# Editing a minibinder against a Natronolimnobius DUF371 protein

A loop tyrosine, touched by side chains from two binder helices, was the most distinctive residue of the site on this target, a DUF371 domain-containing protein from Natronolimnobius. The binder was an 89-residue miniprotein. All structures and effects on binding described here came from prediction and are presumably sensible estimates, but none was measured.

Target sequence: MHEVIHARGHEHVSAEHASTFEVTTDDYLTPAGDCILAIDADRAPTDFDPDFVDACQDETATITVELEANGYTDSVTGRGDPELEFTNERSAVGRTSEYVDDRTIMLEAEFAAEGFDRDLVAALADGADVTVTITVE

Starting binder sequence: GIIEAIRRVERRPSNRKFLKDLLEALEDGEIRGSPESTKEQIRAFGKRERRKGSANLPDRLAVVRALLRAESEEEVKEARRILREYLAR

Structure prediction before any mutation:
């Protein structure tokens, strides 16, 4: 099962955050947002299919987030959790920790923003269109 | 105040995860760089903690209330610093 978000990068994308990464519907990004990989997302967690959400709400579920921009692709894997809410209207956040809020879509991610491929990050910093694919197994 | 409320909670090892989660909520609020964003995150965090129903809930909610009543960004910054020091131990 999967969900797709279409978004874009921004000149302030740095992808230096050690514990989170984020895709947001916001149309702006400042240098403070070092977890934010993509802006102008066309969807937020509240827009996801209920069957996809149900599958993610399981601690044994494997969740993978893949970004593709300008021919570069990278992905990160983490787990689901019964406490994931999928109610936020603004942002999707992957975390290396076990903290859950209404933006959180994956826990215990293998890496956060800082772990993404630097060629991909450079494409995002150039403002490239990005396709975000979230898969649950 | 905030500091005293945090120190009461950190005396019990069972509160370590609560304090770790609290720091994450405070840092999430910082990403947008506004005091209102920080208070929104703290409010949502407190609501989630209330739903969990821990025996430690009164002391945990005292921390949340103290952070919501903070009158300056400096008080919240000091709270983050203390949490980071505690969690590094």
């Amino acid at each position: 099962m999967h969900e797709v978000i279409h978004a874009r990068g921004h000149e302030h994308v740095s992808a230096e955050h050690a514990s989170t990464f984020e895709v947001t519907t916001d149309d702006y990004l400042t240098p403070a947002g070092d977890c934010i990989l993509a802006i102008d997302a066309d969807r937020a967690p509240t827009d996801f299919d209920p069957d996809f959400v149900d599958a993610c709400q399981d601690e044994t579920a494997t969740i993978t987030v893949e970004l593709e921009a300008n021919g570069y692709t990278d992905s990160v894997t983490g787990r689901g959790d019964p406490e994931l809410e999928f109610t936020n209207e603004r942002s999707a956040v992957g975390r290396t920790s076990e903290y859950v809020d209404d933006r959180t879509i994956m826990l215990e991610a293998e890496f956060a923003a800082e772990g993404f491929d630097r060629d991909l990050v450079a494409a995002l910093a150039d403002g490239a269109d990005v396709t975000v694919t979230i898969t649950v197994e | 105040g905030i500091i005293e409320a945090i120190r009461r909670v950190e005396r019990r090892p069972s509160n370590r995860k609560f304090l770790k989660d609290l720091l994450e909520a405070l840092e999430d609020g910082e990403i947008r760089g506004s005091p209102e964003s920080t208070k929104e995150q703290i409010r949502a965090f407190g609501k989630r903690e209330r739903r969990k129903g821990s025996a430690n809930l009164p002391d945990r909610l005292a921390v949340v209330r103290a952070l919501l009543r903070a009158e300056s960004e400096e008080e919240v910054k000091e709270a983050r610093r203390i949490l980071r020091e505690y969690l590094a131990r």

The tyrosine was target Y99. Binder helices 2 and 3 lay against it, while the loop between them reached a polar patch around target E22 and D26. Each mutant was made from the best design so far, the incumbent, and compared with it.

## F45L

Binder F45, in helix 3, rested against target Y99. Replacing it with leucine was predicted to be very harmful, and no reliable bound structure emerged. Leucine is hydrophobic but lacks a flat aromatic face, which the tyrosine may have needed as a partner.

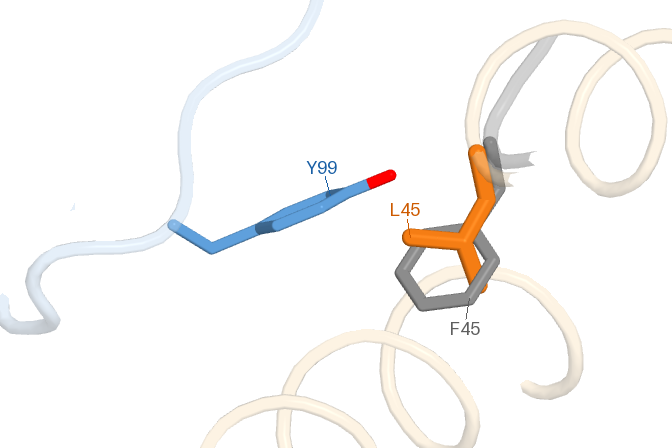
F45L overlaid on the incumbent's pose near target Y99, with the old side chain in gray, the new one in orange and target residues in blue. Dashes in these pictures mark polar contacts in a single prediction; only those that persist from model to model count as bonds in the text.

## R51E

Binder R51, also in helix 3, only grazed target E85. The calculation disfavored glutamate here and could not place the mutant with confidence. The charge reversal probably set one carboxylate against another.

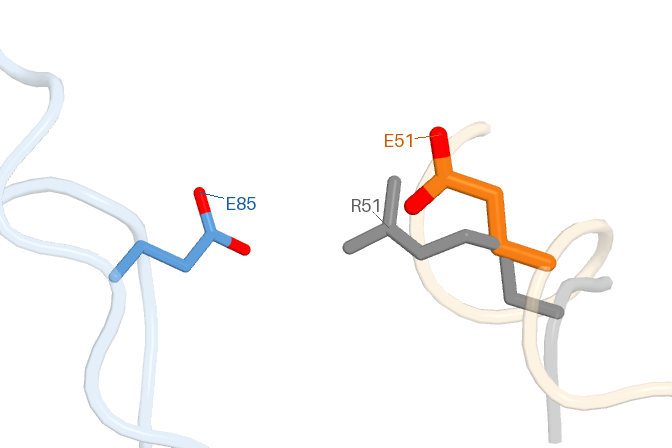
R51E beside target E85.

## D21L+D28M

In helix 2, binder D21 touched target Y99, while D28 formed salt bridges with target R95 and R103, close to the like charge of target D101. Making both hydrophobic brought a large predicted loss, and the binding mode became uncertain. Removing the partner of the arginines was a plausible cause, although the two edits could not be separated.

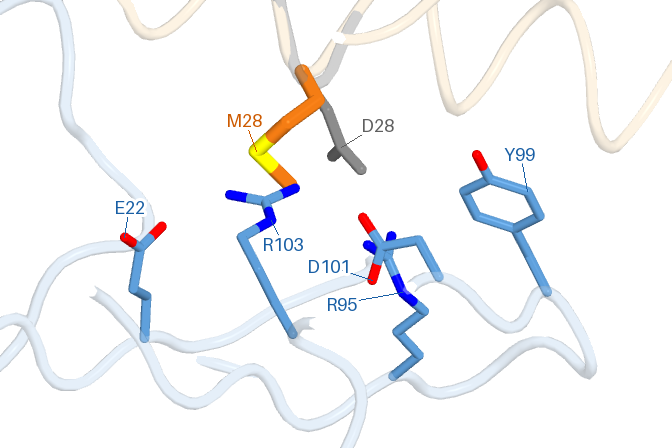
D28M overlaid on the incumbent's pose, with target E22, R95, Y99, D101 and R103.

## D28E

This edit lengthened binder D28, the partner of target R95 and R103, by one methylene while keeping its charge. The modelled interface deteriorated sharply, leaving no trustworthy pose. Negative charge alone thus seemed insufficient: aspartate may have held its carboxylate at just the distance needed to meet the arginines without crowding nearby target acids.

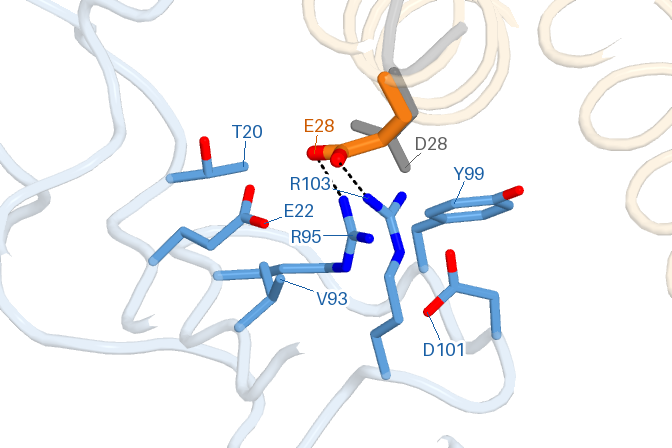
D28E among target E22, R95, Y99, D101 and R103.

## E24Q+I31A

Binder E24 formed a salt bridge with target R95, hydrogen-bonded to S97 and touched Y99. Binder I31, at the end of helix 2, lay against target C35. Together the edits gave a predicted gain, and the mutant became the incumbent.

Q24 gave up the salt bridge, kept the contacts with S97 and Y99, and added a hydrogen bond to target S19. A31 made a backbone-to-backbone hydrogen bond with target G33. An amide can both donate and accept bonds among serines, and the smaller alanine may have let the backbones approach, but neither edit could be credited alone.

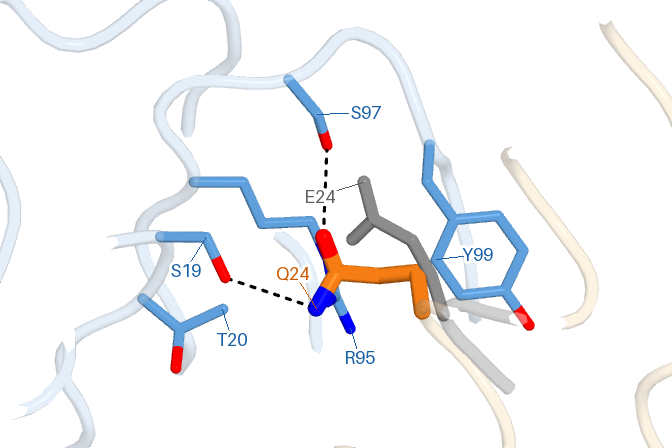
E24Q with target S19, T20, R95, S97 and Y99.

## A25S

Binder A25, in helix 2, made only glancing contact with target Y99. Serine was strongly disfavored by the calculation, which found no convincing complex. So slight a contact did not explain the size of the effect. The hydroxyl may have been poorly accommodated beside the ring, or serine may have weakened the helix.

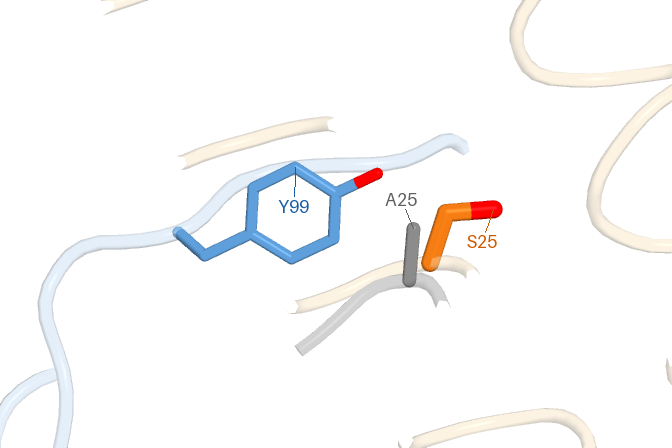
A25S next to target Y99.

## A31D+R48Y

Binder A31 bonded through its backbone to target G33, and binder R48, in helix 3, hydrogen-bonded to target Y99 and touched D101. The pair of edits was predicted to be harmful.

D31 kept the backbone bond and touched target C35, but brought its charge close to target E22 and D34. Y48 lay against target Y99 and V100 without the arginine's hydrogen bond, and binder Q24 lost its bond to target S97. Repulsion at position 31 was a reasonable suspect, though the tyrosine could also have contributed.

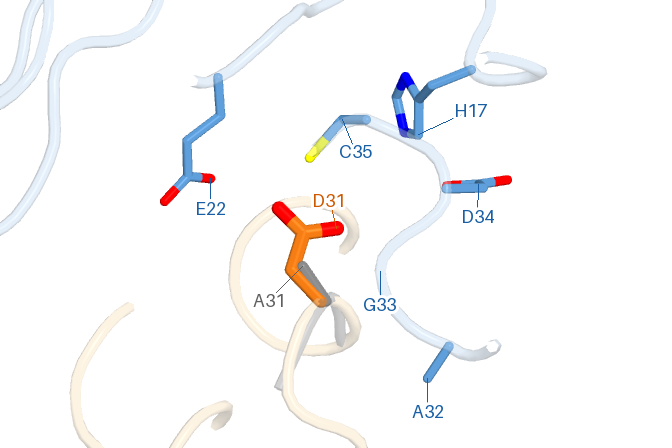
A31D with target H17, E22, G33, D34 and C35.

## R32N

From the loop after helix 2, binder R32 formed salt bridges with target E22 and D26, hydrogen-bonded to T24 and S91, and leaned on Y28, despite the nearby target R90 and R103. Asparagine produced a severe predicted loss, with no dependable placement of the binder. A short, neutral side chain presumably could neither span this patch nor pair with its acids.

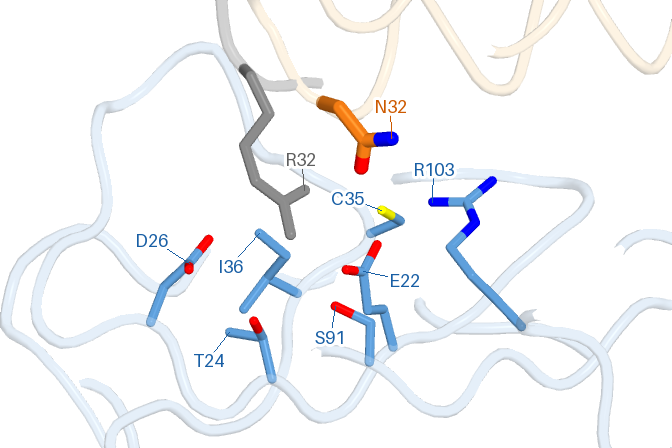
R32N facing target E22, T24, D26, S91 and R103.

## E30R

Binder E30, late in helix 2, just brushed target A32. With arginine in its place the modelled interface improved, and the edit was carried forward. R30 formed a salt bridge with target D34. The reversal probably turned a mismatched charge beside this acidic loop into a complementary one.

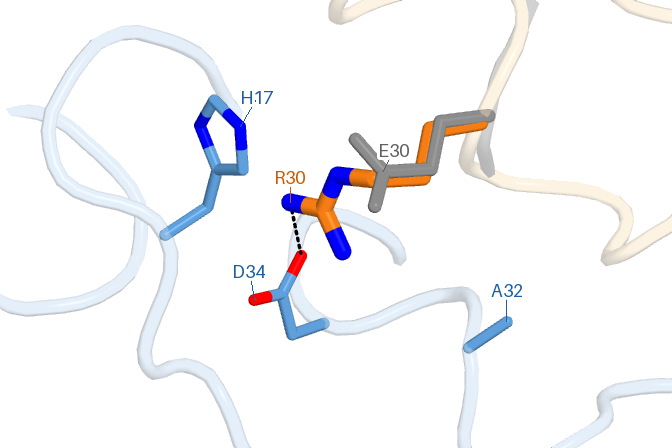
E30R near target H17, A32 and D34.

## R48I

Binder R48 still hydrogen-bonded to target Y99 and touched D101. Isoleucine was predicted to be helpful and joined the incumbent. I48 lay against both target residues without the hydrogen bond, which suggested that a compact nonpolar contact served here better than a long, flexible, charged side chain.

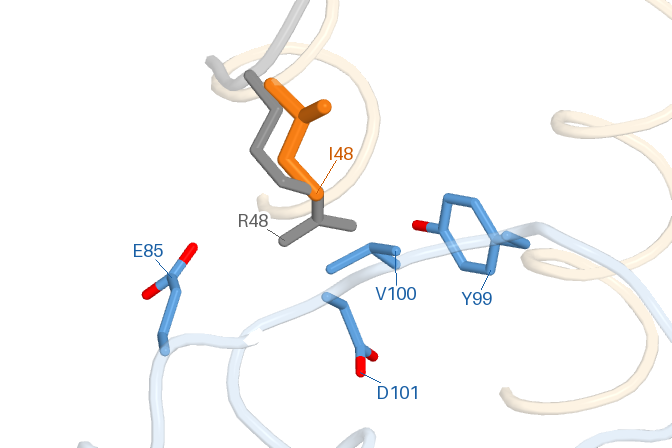
R48I with target E85, Y99, V100 and D101.

## P35L

Binder P35, in helix 3, had no persistent contact with the target. Leucine was predicted to be harmless but offered no advantage, so proline stayed. L35 likewise made no lasting contact, which probably explained the indifference. Binder I48 lost its contact with target Y99 in this model, without an evident overall cost.

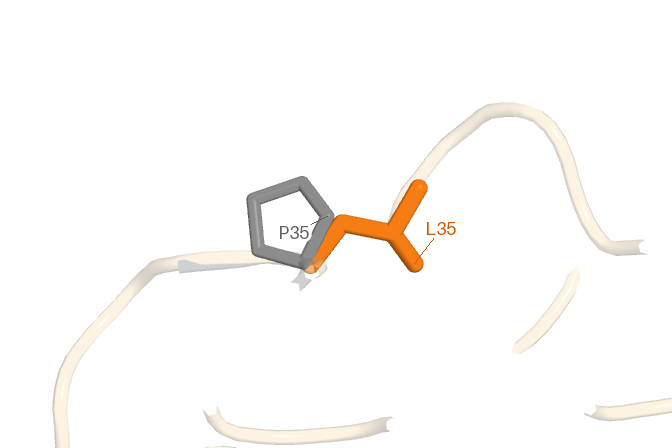
P35L, with no target residue close enough to be drawn.

## Q24E

This edit restored the original glutamate at binder position 24, where glutamine hydrogen-bonded to target S19 and S97 and touched Y99. The modelled interface was about as good as before, and Q24 was retained.

E24 exchanged the S19 bond for the salt bridge with target R95 and kept the other contacts. The two arrangements appeared interchangeable. This hinted that I31A had driven the earlier joint gain, although the binder had since changed elsewhere.

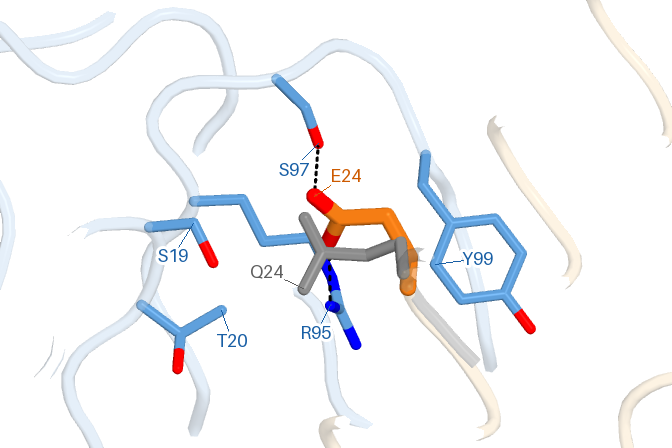
Q24E with target S19, T20, R95, S97 and Y99.

## R51Q

In the incumbent, binder R51 had come to form a salt bridge with target E85. Changing it to glutamine led to a predicted loss. Q51 had no stable contact with the target. Since both a neutral and an acidic replacement had fared worse than arginine, a positive charge within reach of E85 seemed to matter.

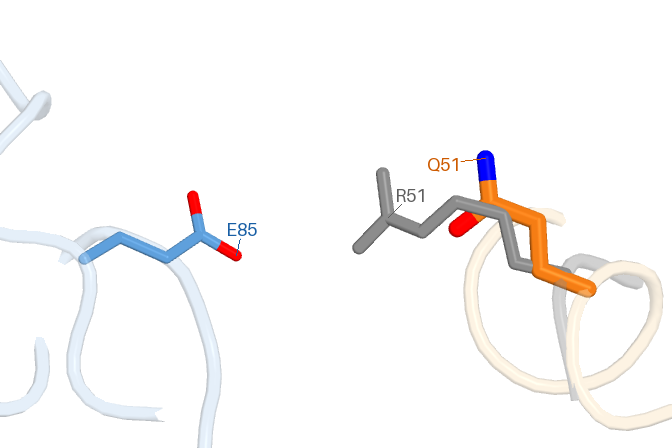
R51Q beside target E85.

## Q24G

Glycine removed the binder side chain that bonded to target S19 and S97 and touched Y99. The calculation disfavored it heavily and settled on no credible pose. Glutamine and glutamate had both supplied the S97 bond and the Y99 contact, so losing these was a likely cause, perhaps compounded by glycine's tendency to destabilize helices.

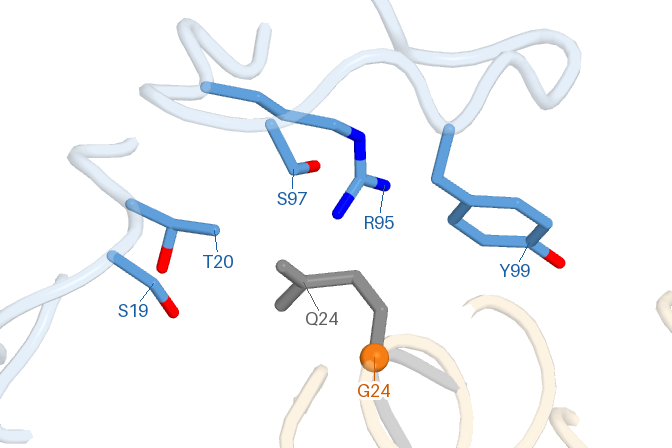
Q24G overlaid on the incumbent's pose, with target S19, T20, R95, S97 and Y99.

## R32K

Lysine kept the positive charge of binder R32, which engaged target E22, T24, D26, Y28 and S91. The modelled interface deteriorated, though less than it had with asparagine.

K32 preserved the salt bridges and the T24 bond, but lost S91 and touched target I36 instead of Y28. Binder R30 also gained a hydrogen bond to the backbone of target A32. Charge apparently did part of the work at position 32, with arginine's broad, flat guanidinium group supplying bonding and packing that an amine could not.

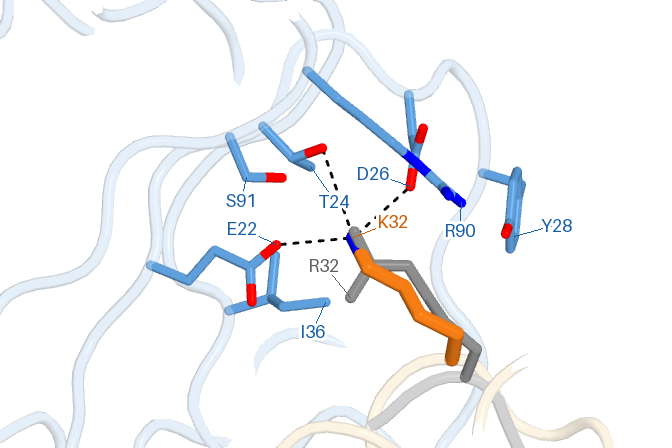
R32K with target E22, T24, D26, Y28, I36, R90 and S91.

## F45W

Tryptophan enlarged the ring of binder F45, which still lay against target Y99. The result was a large predicted loss, and the complex could not be modelled with confidence. Taken with F45L, this suggested a space fitted to phenylalanine, where neither hydrophobicity nor aromaticity was enough.

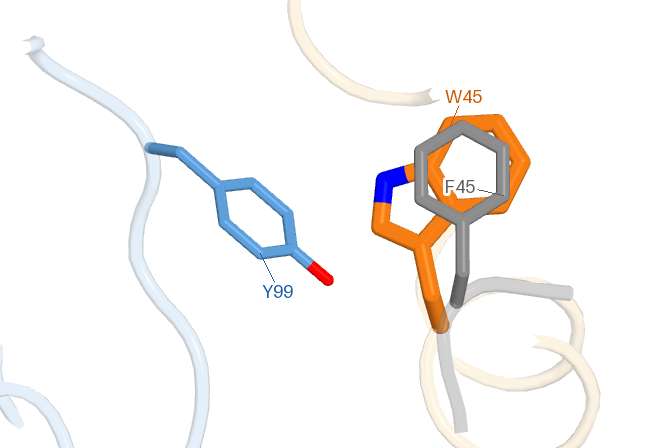
F45W overlaid on the incumbent's pose near target Y99.

## G33L

Binder G33, in the loop just after R32, made marginal contact with target A32. Leucine was predicted to be highly harmful, and no well-defined pose remained. Glycine may have allowed a tight approach or an unusual backbone turn that positioned binder R32, but the contacts alone did not establish the cause.

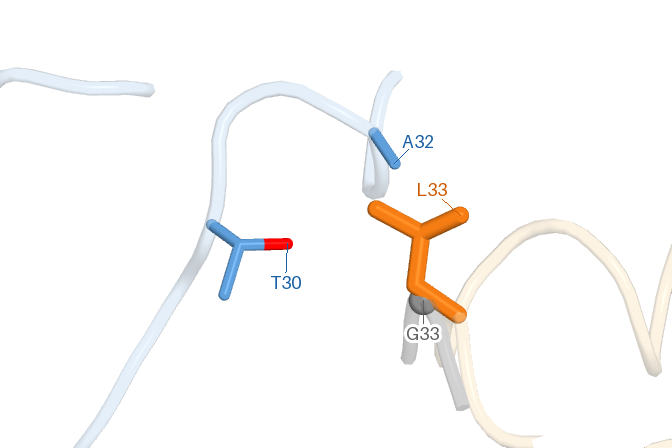
G33L near target T30 and A32.

## The resulting design

The best design overall carried E24Q+E30R+I31A+R48I. The calculation favored it by a wide margin over the starting binder and modelled its interface with confidence.

Final binder sequence: GIIEAIRRVERRPSNRKFLKDLLQALEDGRARGSPESTKEQIRAFGKIERRKGSANLPDRLAVVRALLRAESEEEVKEARRILREYLAR

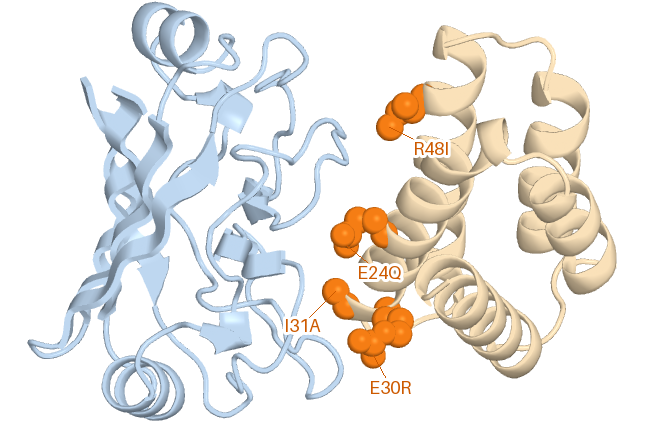
The final complex, with the target in pale blue, the binder in pale orange and the side chains that differ from the start as orange spheres.

## What the predictions favor against this target

Around target Y99, the predictions favored closely fitted side chains: phenylalanine at binder position 45, alanine at 25 and isoleucine at 48. Position 24 accepted either glutamine or glutamate, each able to touch the ring and bond to target S97. Binder D21 also touched Y99 but was never changed alone.

Elsewhere they favored complementary charges of the proper shape. Binder D28 paired with target R95 and R103, and binder R32 with the patch around target E22 and D26. Arginines at binder positions 30 and 51 met target D34 and E85. The binder's turn out of helix 2 fared best with glycine at 33 and probably with alanine at 31, whose backbone bonded to target G33.

The changes to avoid, by these predictions, were resizing binder F45, making position 25 polar, stripping the side chain from 24, adding bulk at 33 and placing acids at 30, 51 or possibly 31. Even the charge-preserving edits D28E and R32K were disfavored, so reach and geometry appeared to matter alongside charge.